A tyrosine sits at the end of an exposed strand in acyl-coenzyme A thioesterase 13 from Spiruromorpha, the target of this 64-residue minibinder. The site covers that strand and its neighbouring helices and loops. All structures here are computed, and whether binding goes up or down is a prediction that no measurement has confirmed.

Target sequence: MANKSLIYLKKMFRDFEGTKDFAYCVRNCVINKATEDGHVEIELKVADEHLNPSGTIHGGFTATLVNIVSTAAVLASGRPTGGRSVDLSISYQSVAKPGETIIAESTVRKTTRNLAFINTKVYRKIDNMSIATGQDTKTFLPVE

Starting binder: SIEIRTRNPDHVLIYILALVDAYGATDATLTITRIGEGVYDVRIRSPDEDVTVRVTVIVEEEEN

The binder's second strand pairs with the target's through backbone hydrogen bonds, from target Val86 to that tyrosine, Tyr92. Alongside it, the binder's first helix rests against target Phe22, Ala63, Thr64 and Leu88. Every replacement is in the binder, and each mutant is built on and compared with the running best, initially the starting design.

His11Arg scores above the starting design and becomes the running best. In this loop, the histidine's hydrogen bond to target Asp21 gives way to a salt bridge, and arginine's dependable positive charge probably suits the carboxylate better. Binder Ile14 also gains contact with that aspartate, while binder Arg34 comes close to the like charge of target Arg84.

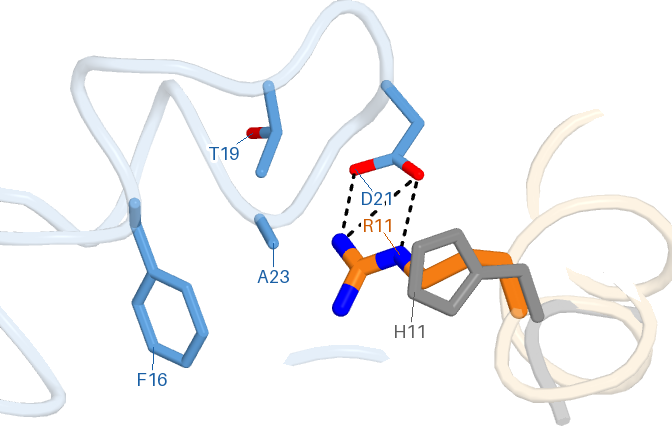
His11Arg near target Thr19 and Asp21, with the old side chain gray, the new one orange and the target blue. In every panel, a dashed line is a polar contact in that particular model; the discussion ignores those that don't recur across predictions.

With Leu30Ile/Ile32Trp, computed binding goes down sharply, and the complex cannot be modelled reliably. Both original residues pair with the target strand, Leu30 with Ile90 and Ile32 with Leu88. Altered branching or tryptophan's bulk could upset that pairing, but this mutant cannot separate them.

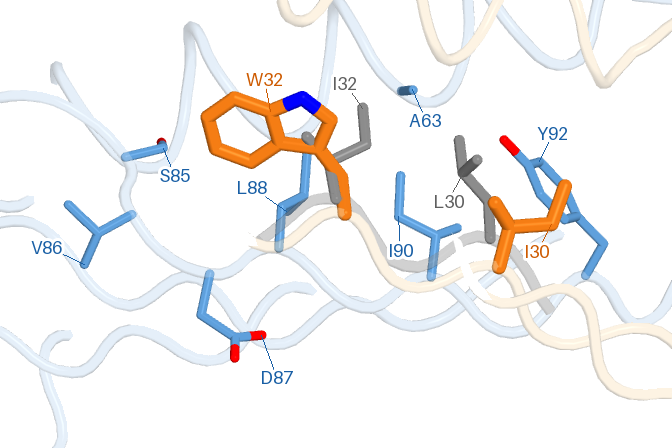
Leu30Ile/Ile32Trp beside target Leu88, Ile90 and Tyr92.

Leu13Ala/Tyr15Ala scores far below the running best, with no dependable placement of the binder. These helix residues lie against target Asn67 and Asp21, respectively. Trimming both to methyl groups plausibly removes too much contact surface, though either could be responsible.

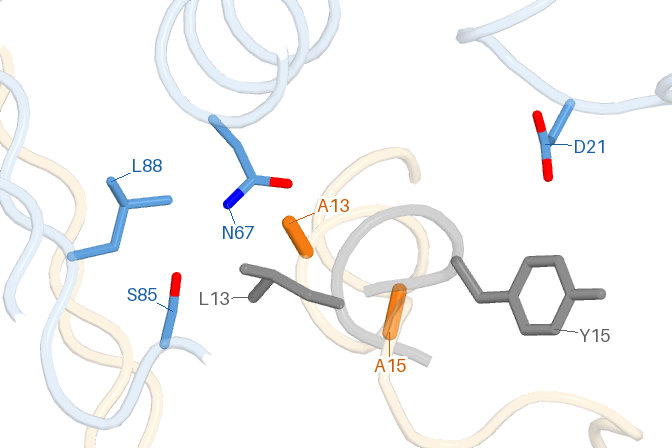
Leu13Ala/Tyr15Ala, laid onto the earlier pose, with target Asp21 and Asn67.

Computed binding goes down for Arg11Leu/Leu13Phe, and the binding mode becomes uncertain. Leucine cannot form the salt bridge to target Asp21, and phenylalanine brings a rigid ring to the helix position by target Asn67. Either may be costly.

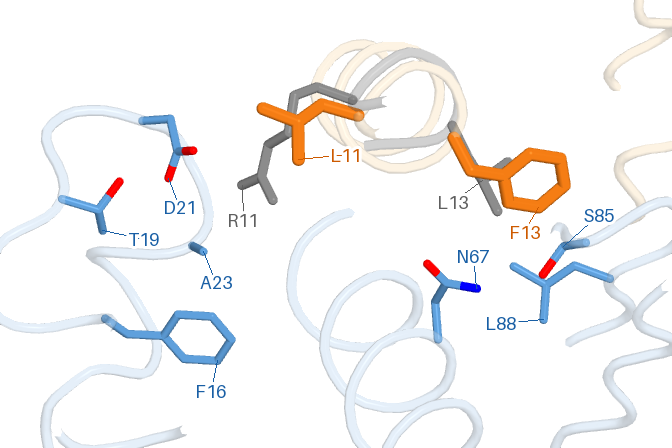
Arg11Leu/Leu13Phe near target Asp21, Asn67 and Leu88.

Ala18Val/Thr26Gln scores below the running best and also leaves the pose in doubt. Ala18 in the helix touches target Phe22, and Thr26 in the loop touches target Gln93. Valine is bulkier and less comfortable in a helix, and glutamine is longer than threonine, but their effects cannot be told apart.

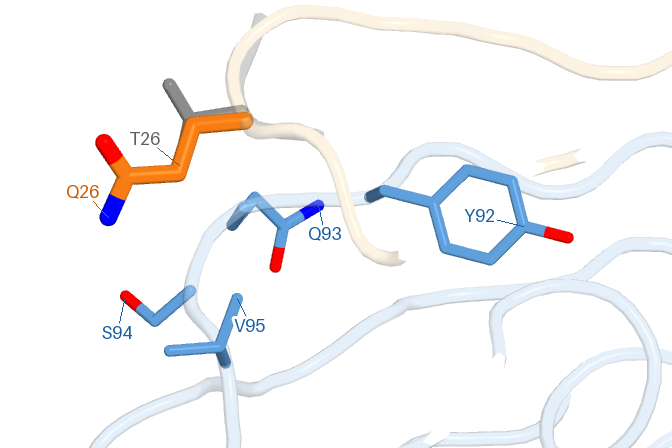
Thr26Gln beside target Tyr92, Gln93 and Ser94.

Thr31Asn sends computed binding up and is carried forward. The threonine on the binder's strand only grazes target Asp87, Leu88 and Ser89, whereas asparagine hydrogen bonds to Ser89, its amide apparently reaching further across this polar surface. Elsewhere, binder Ile14 trades target Thr64 for Phe22, and binder Ala25 meets target Tyr92.

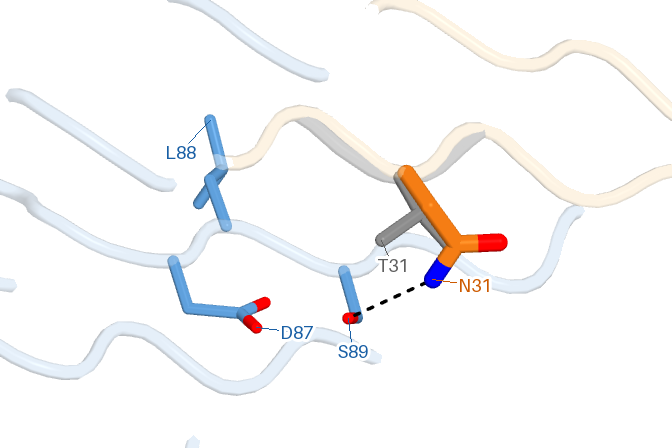
Thr31Asn opposite target Asp87, Leu88 and Ser89.

Leu30Gln scores far below the running best, and no convincing complex emerges. Besides its backbone pairing, the leucine nestles against target Ile90 and Tyr92. A polar amide is probably a poor substitute on that hydrophobic patch.

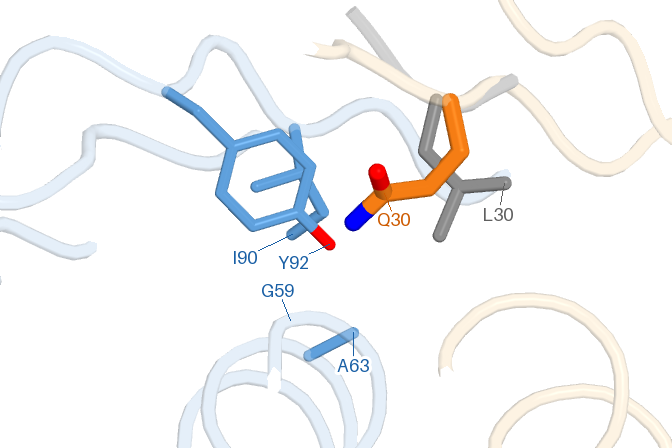
Leu30Gln, laid onto the earlier pose, with target Ala63, Ile90 and Tyr92.

Tyr15His leaves computed binding about level, so the tyrosine stays. Its ring lies against target Asp21, which the smaller histidine hardly reaches. The full extent of this helix contact therefore seems dispensable.

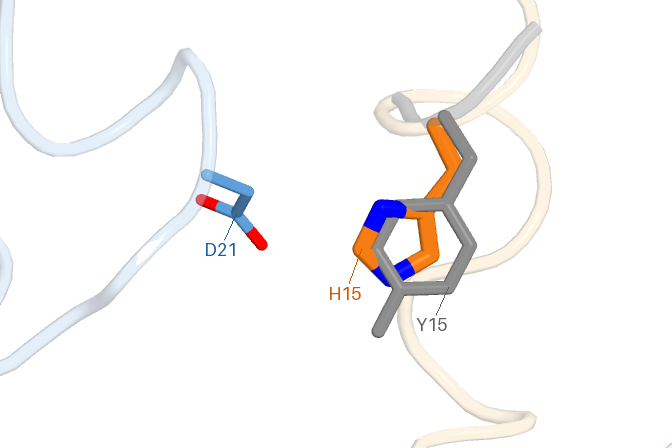
Tyr15His next to target Asp21.

Ile32Val scores above the running best and takes its place. Valine keeps the backbone hydrogen bonding to target Leu88 and the branched shape that favors strands, while binder Asp21 stops leaning on target His58. A smaller side chain may fit more easily, but the contacts do not explain the gain.

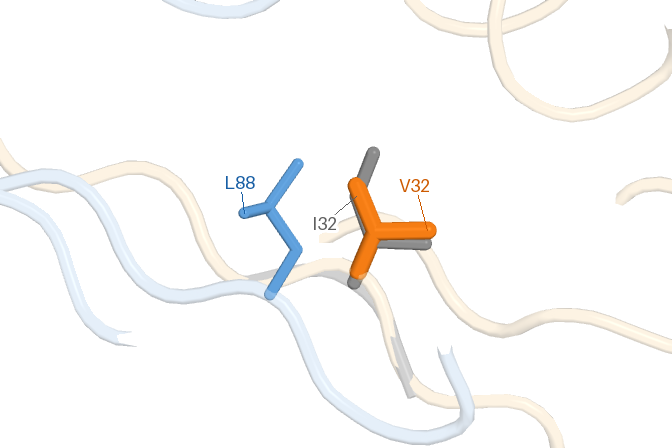
Ile32Val beside target Leu88.

For Leu13His/Val20Ile, computed binding falls steeply and the pose is unreliable. Leu13 by now only brushes target Asn67, Ser85 and Leu88, while the backbone of Val20 hydrogen bonds to target His58. A polar ring on the helix or extra bulk in the loop could be at fault.

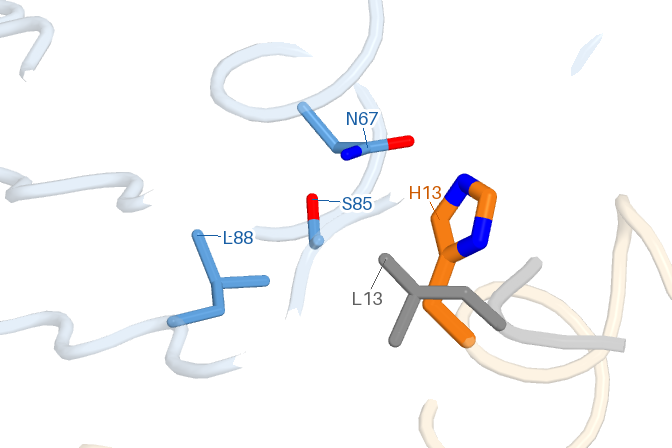
Leu13His, laid onto the earlier pose, with target Asn67, Ser85 and Leu88.

Tyr23Gly/Arg34Leu scores far below the running best, without a trustworthy model of the complex. Tyr23 makes only glancing contact with target Asn52, but Arg34 pairs with target Val86 and forms a salt bridge to target Glu144. Leucine would remove the repulsion from target Arg84 but forfeit that bridge, and glycine may loosen the loop. Neither is tested alone.

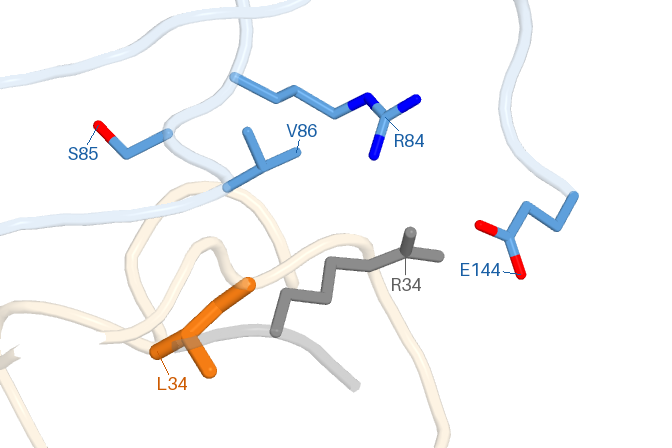
Arg34Leu, laid onto the earlier pose, with target Arg84, Val86 and Glu144.

Glu37Lys makes little difference to computed binding and is not kept. This loop residue still touches target Glu144 but loses a backbone hydrogen bond to it, and binder Arg34 is no longer close to target Arg84. The charge reversal looks attractive, yet no salt bridge forms at position 37.

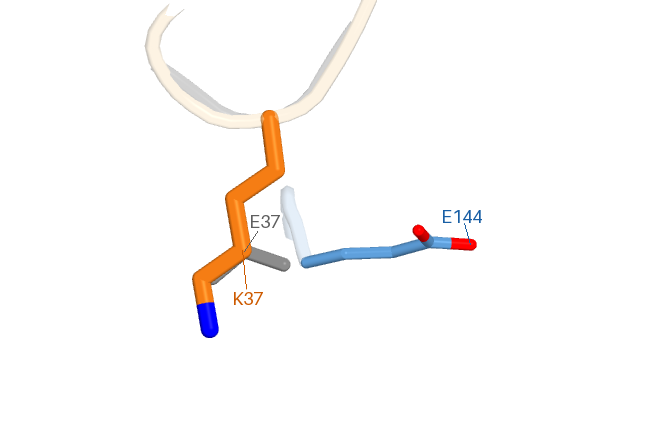
Glu37Lys beside target Glu144.

Leu30Ile on its own scores far below the running best. Isoleucine retains the backbone pairing with target Ile90 and the packing against Ile90 and Tyr92, but binder Val20 loses its backbone hydrogen bond to target His58. Branching nearer the backbone may shift how the binder sits. Taken with the glutamine mutant, this suggests that shape matters here as well as hydrophobicity, and that this replacement could account for the drop with Leu30Ile/Ile32Trp.

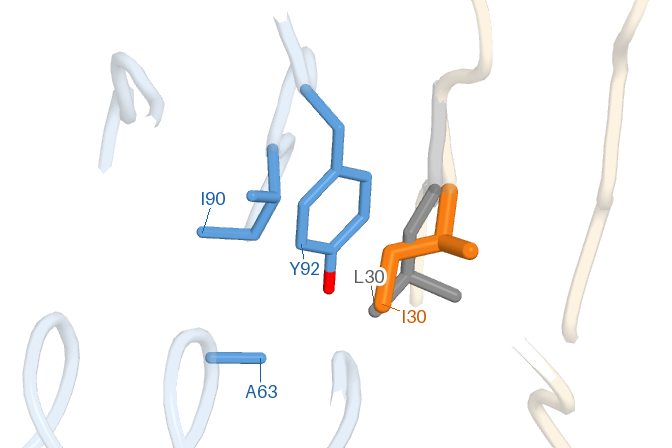
Leu30Ile against target Ala63, Ile90 and Tyr92.

Thr33Lys scores about the same as the running best, and threonine is retained. The strand position loses its hydrogen bond to target Asp87, which lysine scarcely contacts despite its opposite charge. Binder Asn31 gains hydrogen bonds to target Asp87 and the backbone of Leu88, perhaps compensating.

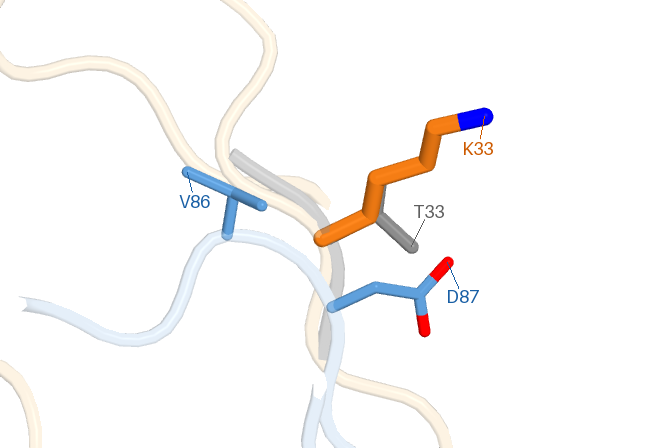
Thr33Lys near target Val86 and Asp87.

Leu17Tyr drives computed binding far down, leaving the binder's position unresolved. The leucine projects from the helix to pack among target Ala63, Thr64 and Leu88. That space probably cannot accommodate a larger ring tipped with a hydroxyl.

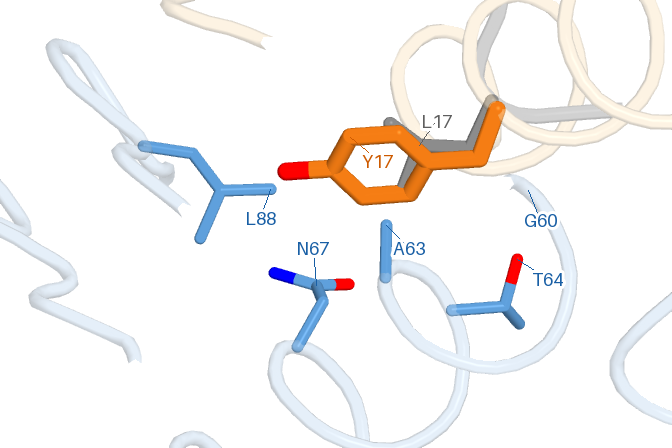
Leu17Tyr, laid onto the earlier pose, among target Ala63, Thr64, Asn67 and Leu88.

Computed binding goes up with Ala22Leu/Gly36Ser, which becomes the running best. Like alanine, the leucine in the loop rests on target Tyr92, and it may cover more of the ring. On the strand, serine gives up glycine's faint contact with target Glu144, and binder Glu37 shifts its packing from Glu144 to Val143. Neither replacement can be credited alone.

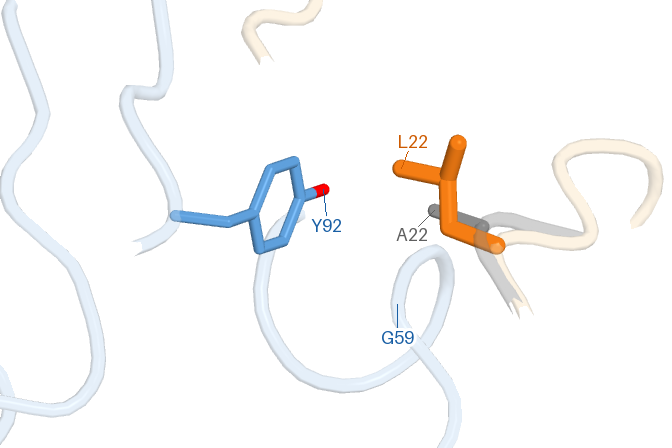
Ala22Leu beside target Gly59 and Tyr92.

Asp10Glu/Tyr23Arg scores above the running best, and both loop replacements are kept. Position 10 has no lasting target contact before or after. At position 23, tyrosine's packing on target Asn52 and Pro53 gives way to arginine's light touch on Asn52 and Ser54. These contacts offer no clear reason for the gain.

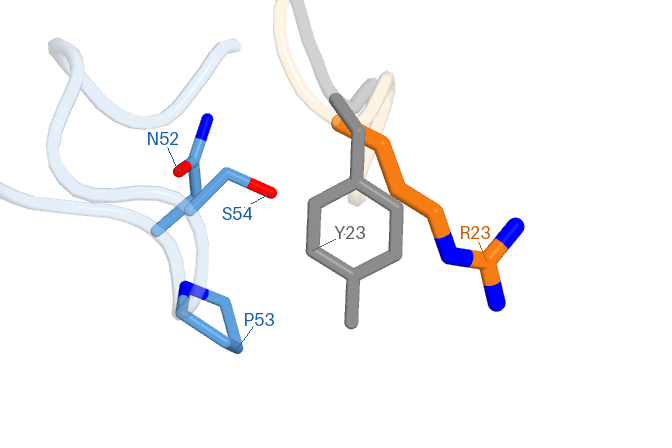
Tyr23Arg near target Asn52, Pro53 and Ser54.

The best design overall therefore carries Asp10Glu/His11Arg/Ala22Leu/Tyr23Arg/Thr31Asn/Ile32Val/Gly36Ser. It scores far above the starting design, and its interface is predicted with confidence.

Final binder: SIEIRTRNPERVLIYILALVDLRGATDATLNVTRISEGVYDVRIRSPDEDVTVRVTVIVEEEEN

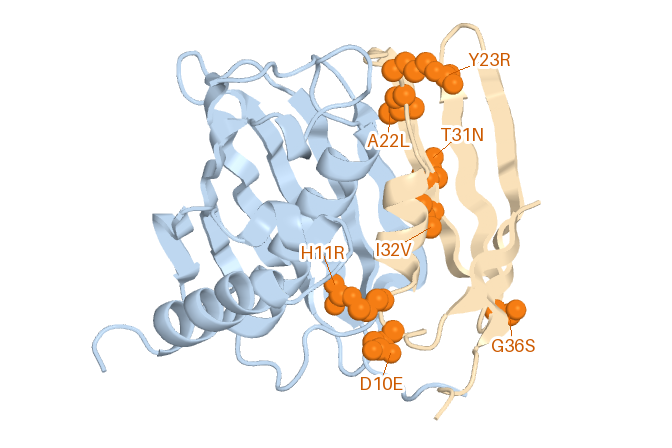
The final complex, with the target pale blue, the binder pale orange and side chains that differ from the start as orange spheres.

The predictions favor a binder that pairs its strand with target Val86 through Tyr92 and sets closely fitting hydrophobic side chains alongside. That means leucine at binder position 30 against target Ile90 and Tyr92, leucine at 17 among target Ala63, Thr64 and Leu88, and the compact valine at 32. Around this core they favor arginine at binder position 11 for target Asp21 and asparagine at 31 for target Ser89. Binder Leu13, Arg34 and Val20, whose backbone bonds to target His58, are prudent to keep, and Leu22 suits target Tyr92, though the evidence for these comes only from paired replacements.

The predictions disfavor glutamine or isoleucine at binder position 30 and tyrosine at 17. Histidine at 15 is tolerated, as is lysine at 33 or 37, but simply placing a positive charge near an acidic target residue brings no computed gain at those two positions.